The target is an HTH LytTR-type domain-containing protein from Capnocytophaga.

Target sequence: MYVEAILNPNYVLMTQEGTYLVEYLIGEVVFTTSISRAMIFTDLHVAHRFKTLLYERFRIKVSVNTYIY

Starting nanobody, numbered sequentially along the chain: QVQLQESGGGLVQAGGSLRLSCAASGRTFSEYPMGWFRQAPGKEREFVATVARLVNFPVYADFVKGRFTLSRDNAKNMVYLQMNSLKPEDTAVYYCGAKKGDLITTRISAYSYWGQGTQVTVSS

Here is the predicted structure of the unmutated complex.
């Protein structure tokens, strides 16, 4: 078990349908059902900014979930 | 590996509705993420809507603004696009596309299989 990972977790953006954000480009998004391919966020504030962008641009709702990789 | 045929296009007045259908044939319909794309005269083909292979996770282009609804019926090998509140700007040939792999993407270059298209014309 990685104690540092528990204290400083990573984050992923997950939809209720069980998909994860992989890539965000202007006008384009990529999602996956495989968490191992998900975009990893180390900064919670950055993750929440992407959550806002996904809703504003694509009307996609995500949750910011902790991920211990 | 999959063959696609669009139908349901036609001439409609602005504010009207159309329902496009995409019939898929082949052995592995449920293995493909699917999507709708369109191409207006003089423009490049652009993303409209896509849905994942096994989950109901539709993604829509920004210009759709809640007017279109994509659905998928794996039992019938059908993908549908319900188009409401149509505008003259929606005039285009609409294409059904399918891609290999499990990524859900709005990127047109990722799609490998295409139908021949169905014309939608929206008059003012």
């Amino acid at each position: 078990m990685y104690v540092e990972a528990i204290l400083n977790p990573n984050y992923v953006l997950m939809t209720q349908e069980g998909t994860y954000l992989v890539e965000y480009l202007i006008g384009e998004v990529v999602f996956t059902t495989s968490i191992s391919r998900a975009m990893i966020f180390t900064d919670l504030h950055v993750a929440h900014r992407f959550k806002t962008l996904l809703y504003e641009r694509f009307r996609i709702k995500v949750s910011v979930n902790t991920y211990i990789y | 590996q999959v063959q696609l045929q669009e139908s349901g296009g036609g001439l409609v007045q602005a504010g009207g509705s159309l329902r496009l259908s995409c019939a898929a044939s082949g052995r592995t319909f449920s293995e493909y993420p699917m999507g709708w794309f369109r191409q207006a005269p003089g423009k490049e083909r652009e993303f409209v809507a896509t849905v994942a292979r096994l989950v109901n996770f539709p993604v829509y282009a920004d210009f759709v603004k809640g007017r279109f609804t994509l659905s998928r019926d794996n039992a019938k090998n059908m993908v549908y696009l319900q188009m409401n509140s149509l505008k003259p700007e929606d005039t285009a040939v609409y294409y059904c596309g399918a891609k290999k792999g499990d990524l859900i993407t709005t990127r047109i270059s990722a799609y490998s299989y295409w139908g021949q298209g169905t014309q939608v014309t929206v008059s003012s």

Every structure and effect on binding described here is a computed prediction, not a measurement.

What happens when the nanobody takes F57G, D102Y and R107L together? It ranks far lower, with no reliable binding pose. Phe57, in CDR2, originally rests against the target's Thr15, Glu17, Thr19, Phe31 and Ile60. In CDR3, Asp102 grazes target Phe31 and Arg107 forms salt bridges with target Glu23 and Glu28. Removing both a ring and a charge may cost too much, but the effects cannot be separated.

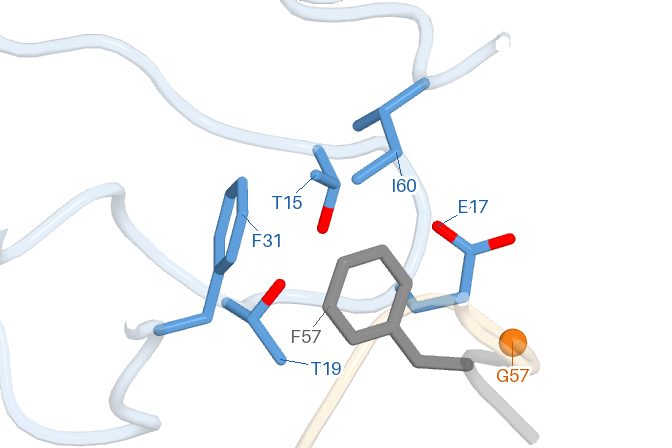
F57G laid onto the earlier pose near target Thr15, Glu17, Thr19, Phe31 and Ile60, with the old side chain gray, the new orange and the target blue. In every panel, a dashed line is a polar contact in that particular model; the text counts only contacts that most of the models share.

How does V59I in CDR2 fare? The modelled interaction gets stronger, and this becomes the running best. Val59 touches only the target's Ile60, whereas isoleucine also reaches Phe31 and Phe58. Its extra carbon probably fills more of this hydrophobic patch.

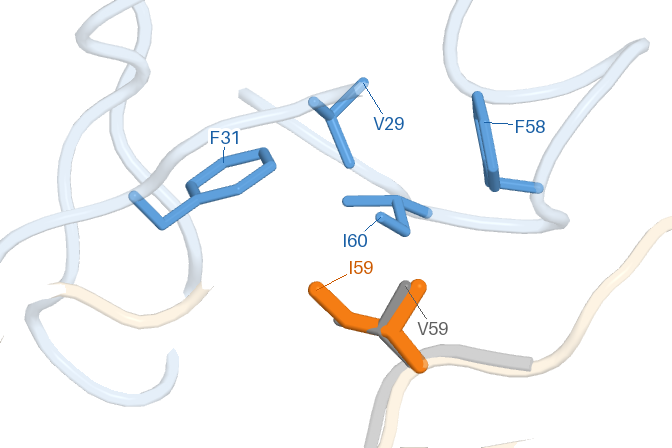
V59I beside target Val29, Phe31, Phe58 and Ile60.

What about I59V with L103N? The design ranks much lower and has no dependable pose. Valine merely restores the starting residue, which points to the CDR3 replacement. Leu103 lies against the target's Val30, Thr32 and Arg37, and a neutral amide may give up that packing for too little in return.

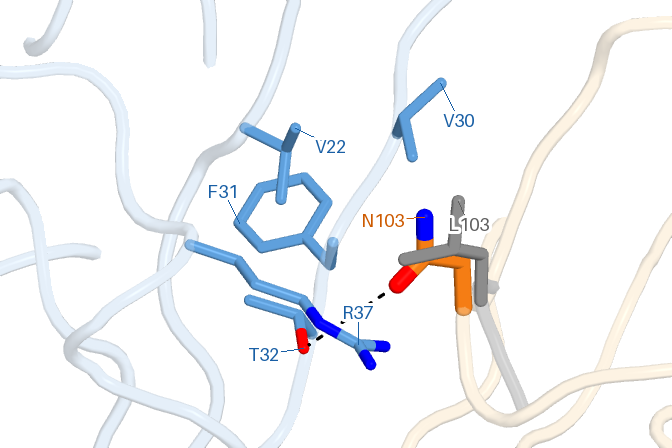
L103N near target Val30, Thr32 and Arg37.

And if the trial combines I59Y, D102E and L103S? The modelled interaction gets far weaker, with no trustworthy pose. Tyrosine puts a bulky, polar-tipped ring where Ile59 meets hydrophobic target residues, serine removes most of Leu103's packing surface, and Asp102 has no steady contact to lose. No single cause can be identified.

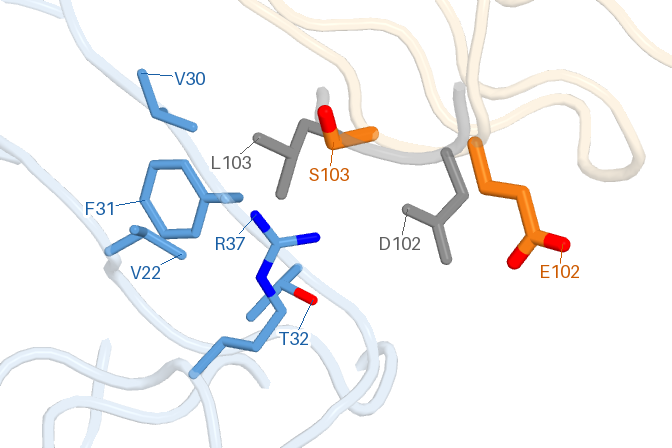
L103S and D102E laid onto the earlier pose near target Val30, Phe31, Thr32 and Arg37.

Where do N56E, F57L and T106V leave the design? It ranks far lower and cannot be placed with confidence. Asn56 only brushes the target's Glu17, which a new glutamate might repel. Leucine removes the ring at 57, and valine removes the hydroxyl through which Thr106, in CDR3, bonds to the backbone of target Val29. Any of these could contribute.

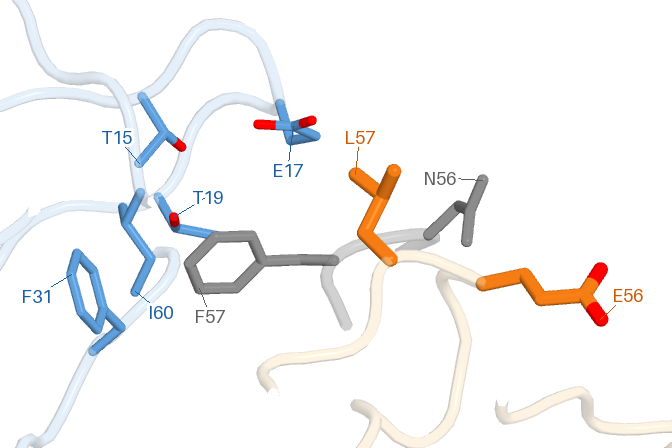
F57L and N56E laid onto the earlier pose near target Thr15, Glu17, Thr19, Phe31 and Ile60.

What do L54K, P58T and L103D do together? The modelled interaction gets stronger, and all three enter the running best. CDR2 positions 54 and 58 make no steady contact before or after. Asp103 still touches the target's Val30, and adds a hydrogen bond to Thr32 and a salt bridge with Arg37, although binder Thr106 stops packing against target Val29. The charge pairing is a plausible source of the gain, but it is not tested alone.

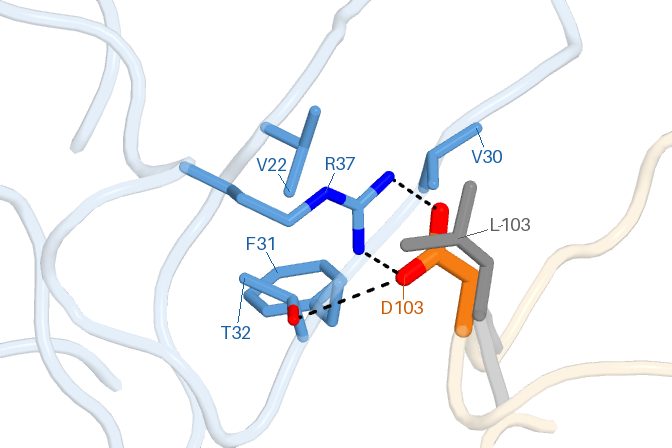
L103D beside target Val30, Thr32 and Arg37.

How does T106I perform by itself? It ranks much lower than the running best. Thr106 holds the target's Val29 through both backbone and side-chain hydrogen bonds. Isoleucine loses both and leans on target Glu28 and Phe58, while binder Asp102 picks up a bond to target Thr33. Packing seems a poor substitute for bonding to the edge of this target strand.

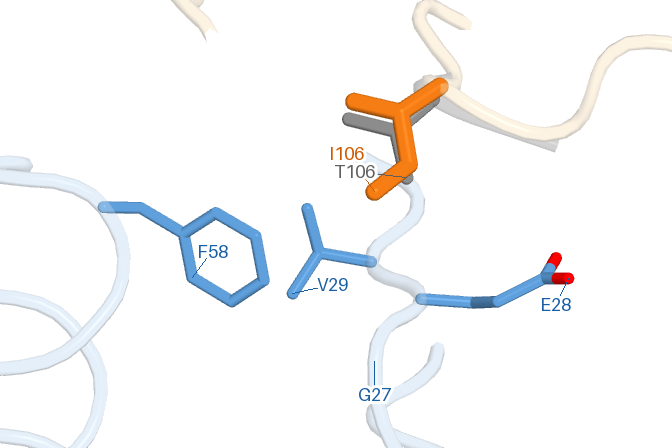
T106I near target Glu28, Val29 and Phe58.

What is the effect of F57L alone? The modelled interaction gets far weaker. Of the target residues around the ring, leucine keeps only Glu17, which binder Val55 now touches too. Being hydrophobic is apparently not enough, and a broad, flat side chain may be needed to span this surface.

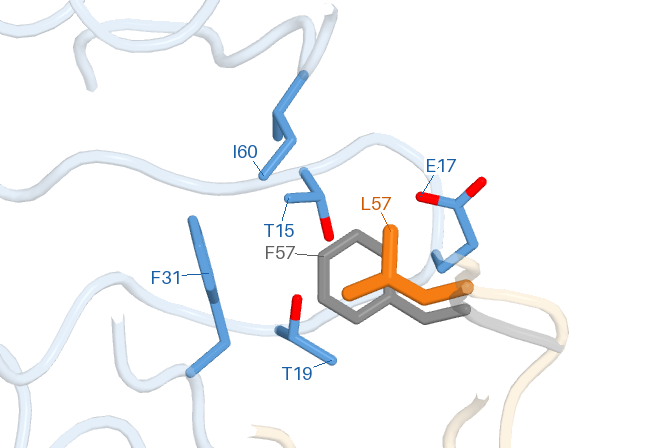
F57L near target Thr15, Glu17, Thr19, Phe31 and Ile60.

What follows from I59F? The design ranks far lower. In the running best, Ile59 sits against the target's Phe31 and Ile60, while phenylalanine meets Val29, Phe58 and Ile60. These contacts do not explain so large a drop, though the rigid ring may be awkward to accommodate.

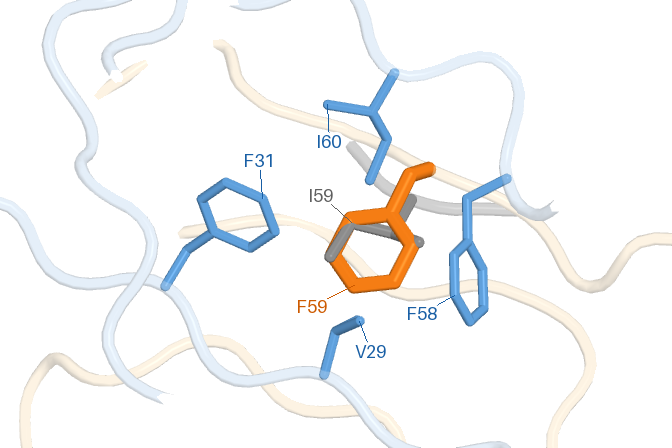
I59F beside target Val29, Phe31, Phe58 and Ile60.

How does the pair P33N and R107Y compare? It ranks higher, and both replacements join the running best. Position 33, in CDR1, makes no steady contact either way. Tyr107 gives up arginine's salt bridges, but hydrogen-bonds to the target's Glu23 and lies against Glu23, Glu28 and Val30. The backbone of binder Asp102 also gains bonds to target Thr32 and Thr33. Binder Ile59 and Ile104 stop packing on target Phe31, with Ile104 now against Thr32. A ring with a polar tip may suit this mixed acidic and hydrophobic surface, though P33N could share the credit.

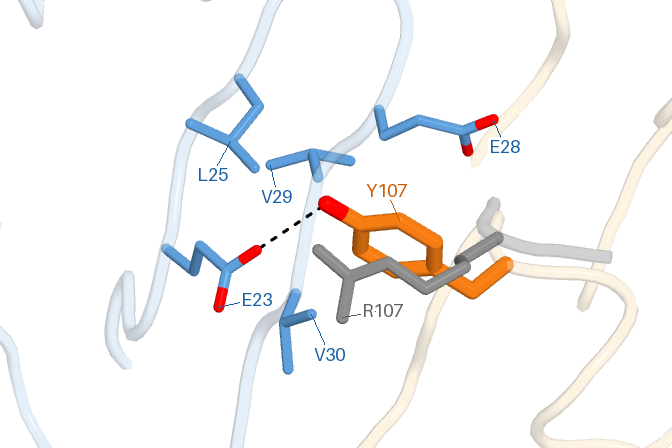
R107Y beside target Glu23, Glu28 and Val30.

What comes of I59L, T106V and Y107N? The modelled interaction gets much weaker. Leu59 meets the target's Phe31 and Ile60 instead of Val29, Phe58 and Ile60. Val106 only touches target Glu28, losing threonine's hydrogen bonds to Glu28 and Val29, and binder Thr105 loses its bond to Val29 too. Asn107 bonds to Glu28 but lacks the ring's packing. A looser hold on the strand is one likely contributor.

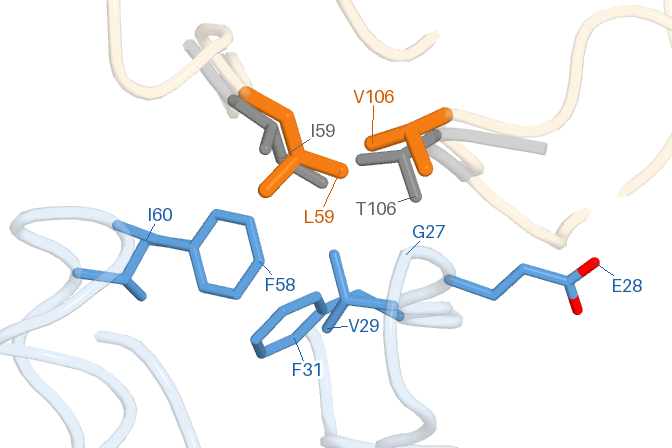
I59L and T106V near target Glu28, Val29, Phe31, Phe58 and Ile60.

How is F57T received? It ranks far lower. Threonine hydrogen-bonds to the target's Glu17 and Thr19, but all the ring's packing disappears. Other contacts shift as well: binder Val55 moves from target Thr33 to Glu17, binder Asp62 reaches target Arg57, and Asp102 loses its backbone bonds. This suggests that the ring helps seat the whole nanobody.

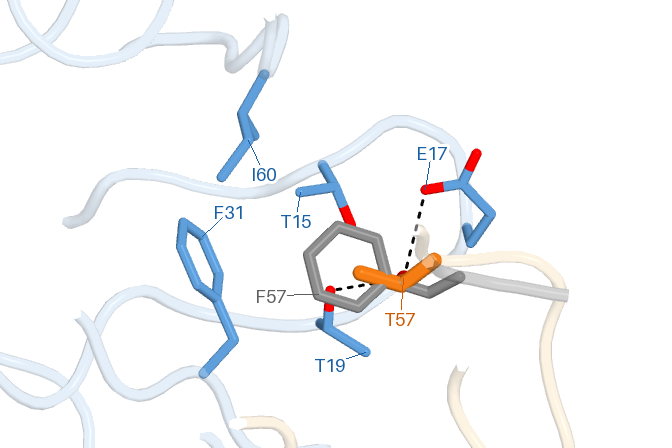
F57T near target Thr15, Glu17, Thr19, Phe31 and Ile60.

What happens with D102L, I104Q and T106I, all in CDR3? The modelled interaction gets far weaker, and no reliable pose emerges. In the running best these positions make backbone bonds along the target: 102 to Thr32 and Thr33, 104 to Phe31, and 106 to Val29. T106I is already costly alone, so little can be concluded about the other two.

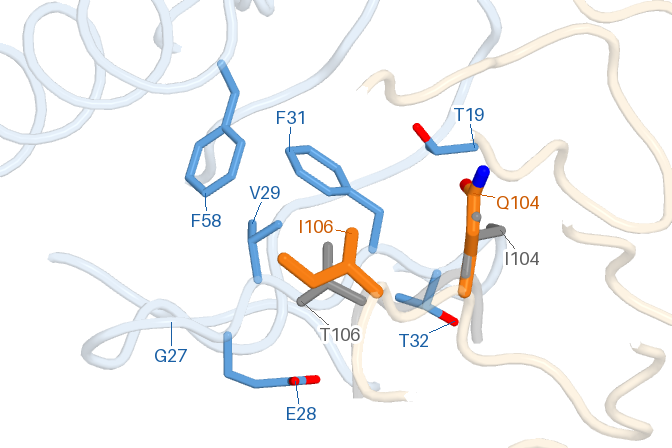
T106I and I104Q near target Glu28, Val29, Phe31 and Thr32.

What does D102E do on its own? The design ranks about the same, so Asp102 stays. Glutamate preserves the backbone bonds to the target's Thr32 and Thr33, adds another bond to Thr33 and touches Ser34. The extras bring no clear benefit, perhaps because this position works mainly through its backbone.

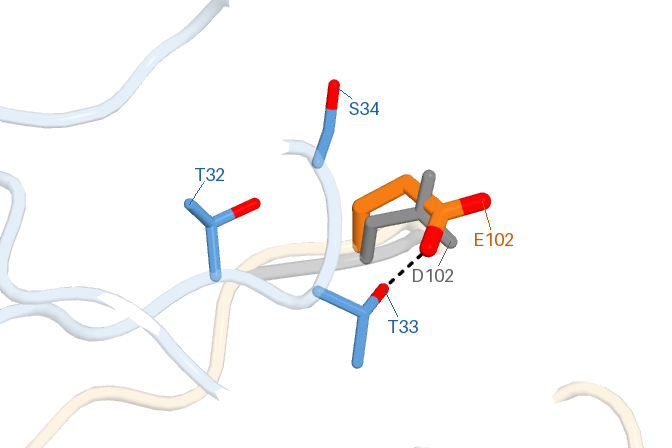
D102E beside target Thr32, Thr33 and Ser34.

Where does the combination I59V, D103L and Y107R land? It ranks lower than the running best. All three restore starting residues. Val59 loses the target's Val29, Leu103 keeps Val30 but not Thr32 or Arg37, and Arg107 regains its salt bridges while losing Val30. Binder Ile104 packs on target Phe31 again, but the bonds from Asp102 to target Thr33 and from Thr106 to target Glu28 disappear. This supports the three earlier replacements as a group, without apportioning credit.

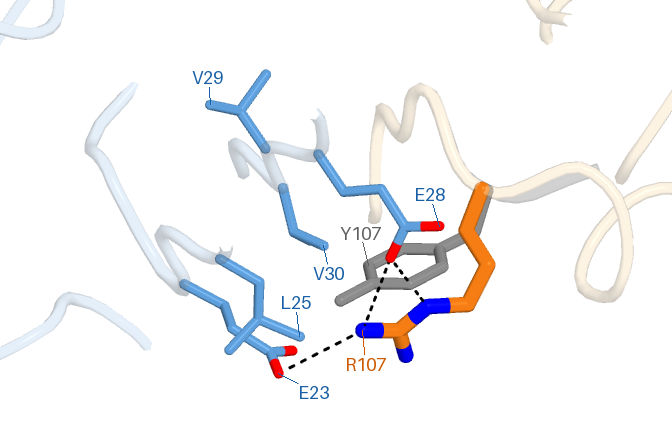
Y107R beside target Glu23, Glu28 and Val30.

How do F57L and Y107A fare together? The modelled interaction gets much weaker. Leu57 reaches only the target's Glu17 and Thr19, and Ala107 only Glu28. As with F57T, binder Val55 shifts to target Glu17 and Asp102 loses its backbone bonds. Since F57L is damaging alone, alanine's share is unclear.

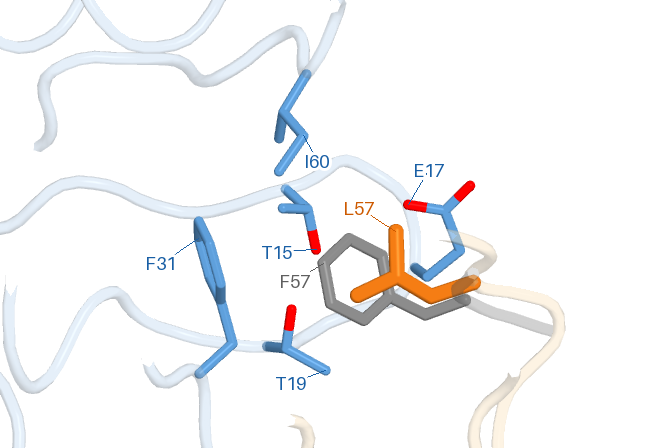
F57L, from the variant also carrying Y107A, near target Thr15, Glu17, Thr19, Phe31 and Ile60.

What does F57A yield? It ranks far lower, with no dependable pose. A methyl group presumably cannot cover the surface between the target's Thr15, Thr19, Phe31 and Ile60, in keeping with the other small replacements here.

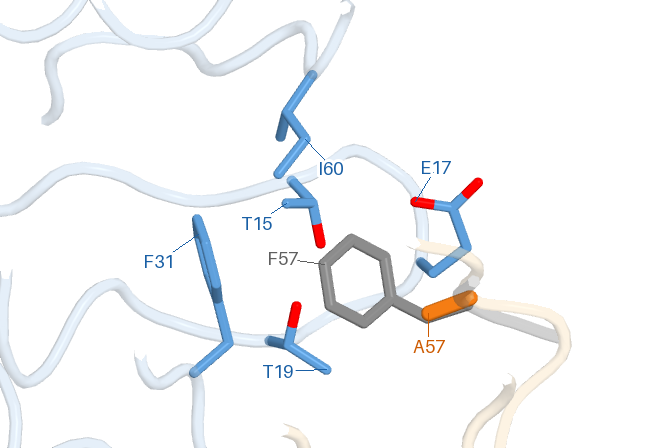
F57A near target Thr15, Glu17, Thr19, Phe31 and Ile60.

The best design overall carries P33N, L54K, P58T, V59I, L103D and R107Y. It ranks far higher than the start, and its interface is predicted with confidence.

Final sequence: QVQLQESGGGLVQAGGSLRLSCAASGRTFSEYNMGWFRQAPGKEREFVATVARKVNFTIYADFVKGRFTLSRDNAKNMVYLQMNSLKPEDTAVYYCGAKKGDDITTYISAYSYWGQGTQVTVSS

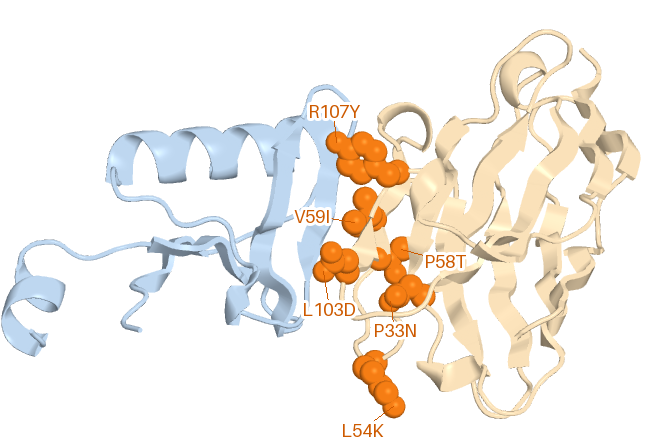
The final complex, with the target pale blue, the nanobody pale orange and the side chains that differ from the start as orange spheres.

The predictions favor a binder that grips this target in two ways. In CDR2, they favor phenylalanine at 57, covering the target's Thr15, Glu17, Thr19, Phe31 and Ile60, and isoleucine at 59, against Val29, Phe58 and Ile60. In CDR3, they favor backbone bonds from positions 102, 104 and 106 along the target's Val29 to Thr33, reinforced by threonines at 105 and 106. Position 102 accepts either acidic residue. Aspartate at 103, facing target Arg37, and tyrosine at 107, over target Glu23, Glu28 and Val30, are also favored, though each arrives with other replacements.

The modelled results argue against smaller, nonaromatic side chains at 57, a ring at 59, asparagine or possibly serine at 103, and hydrophobic replacements that remove the hydroxyl at 106.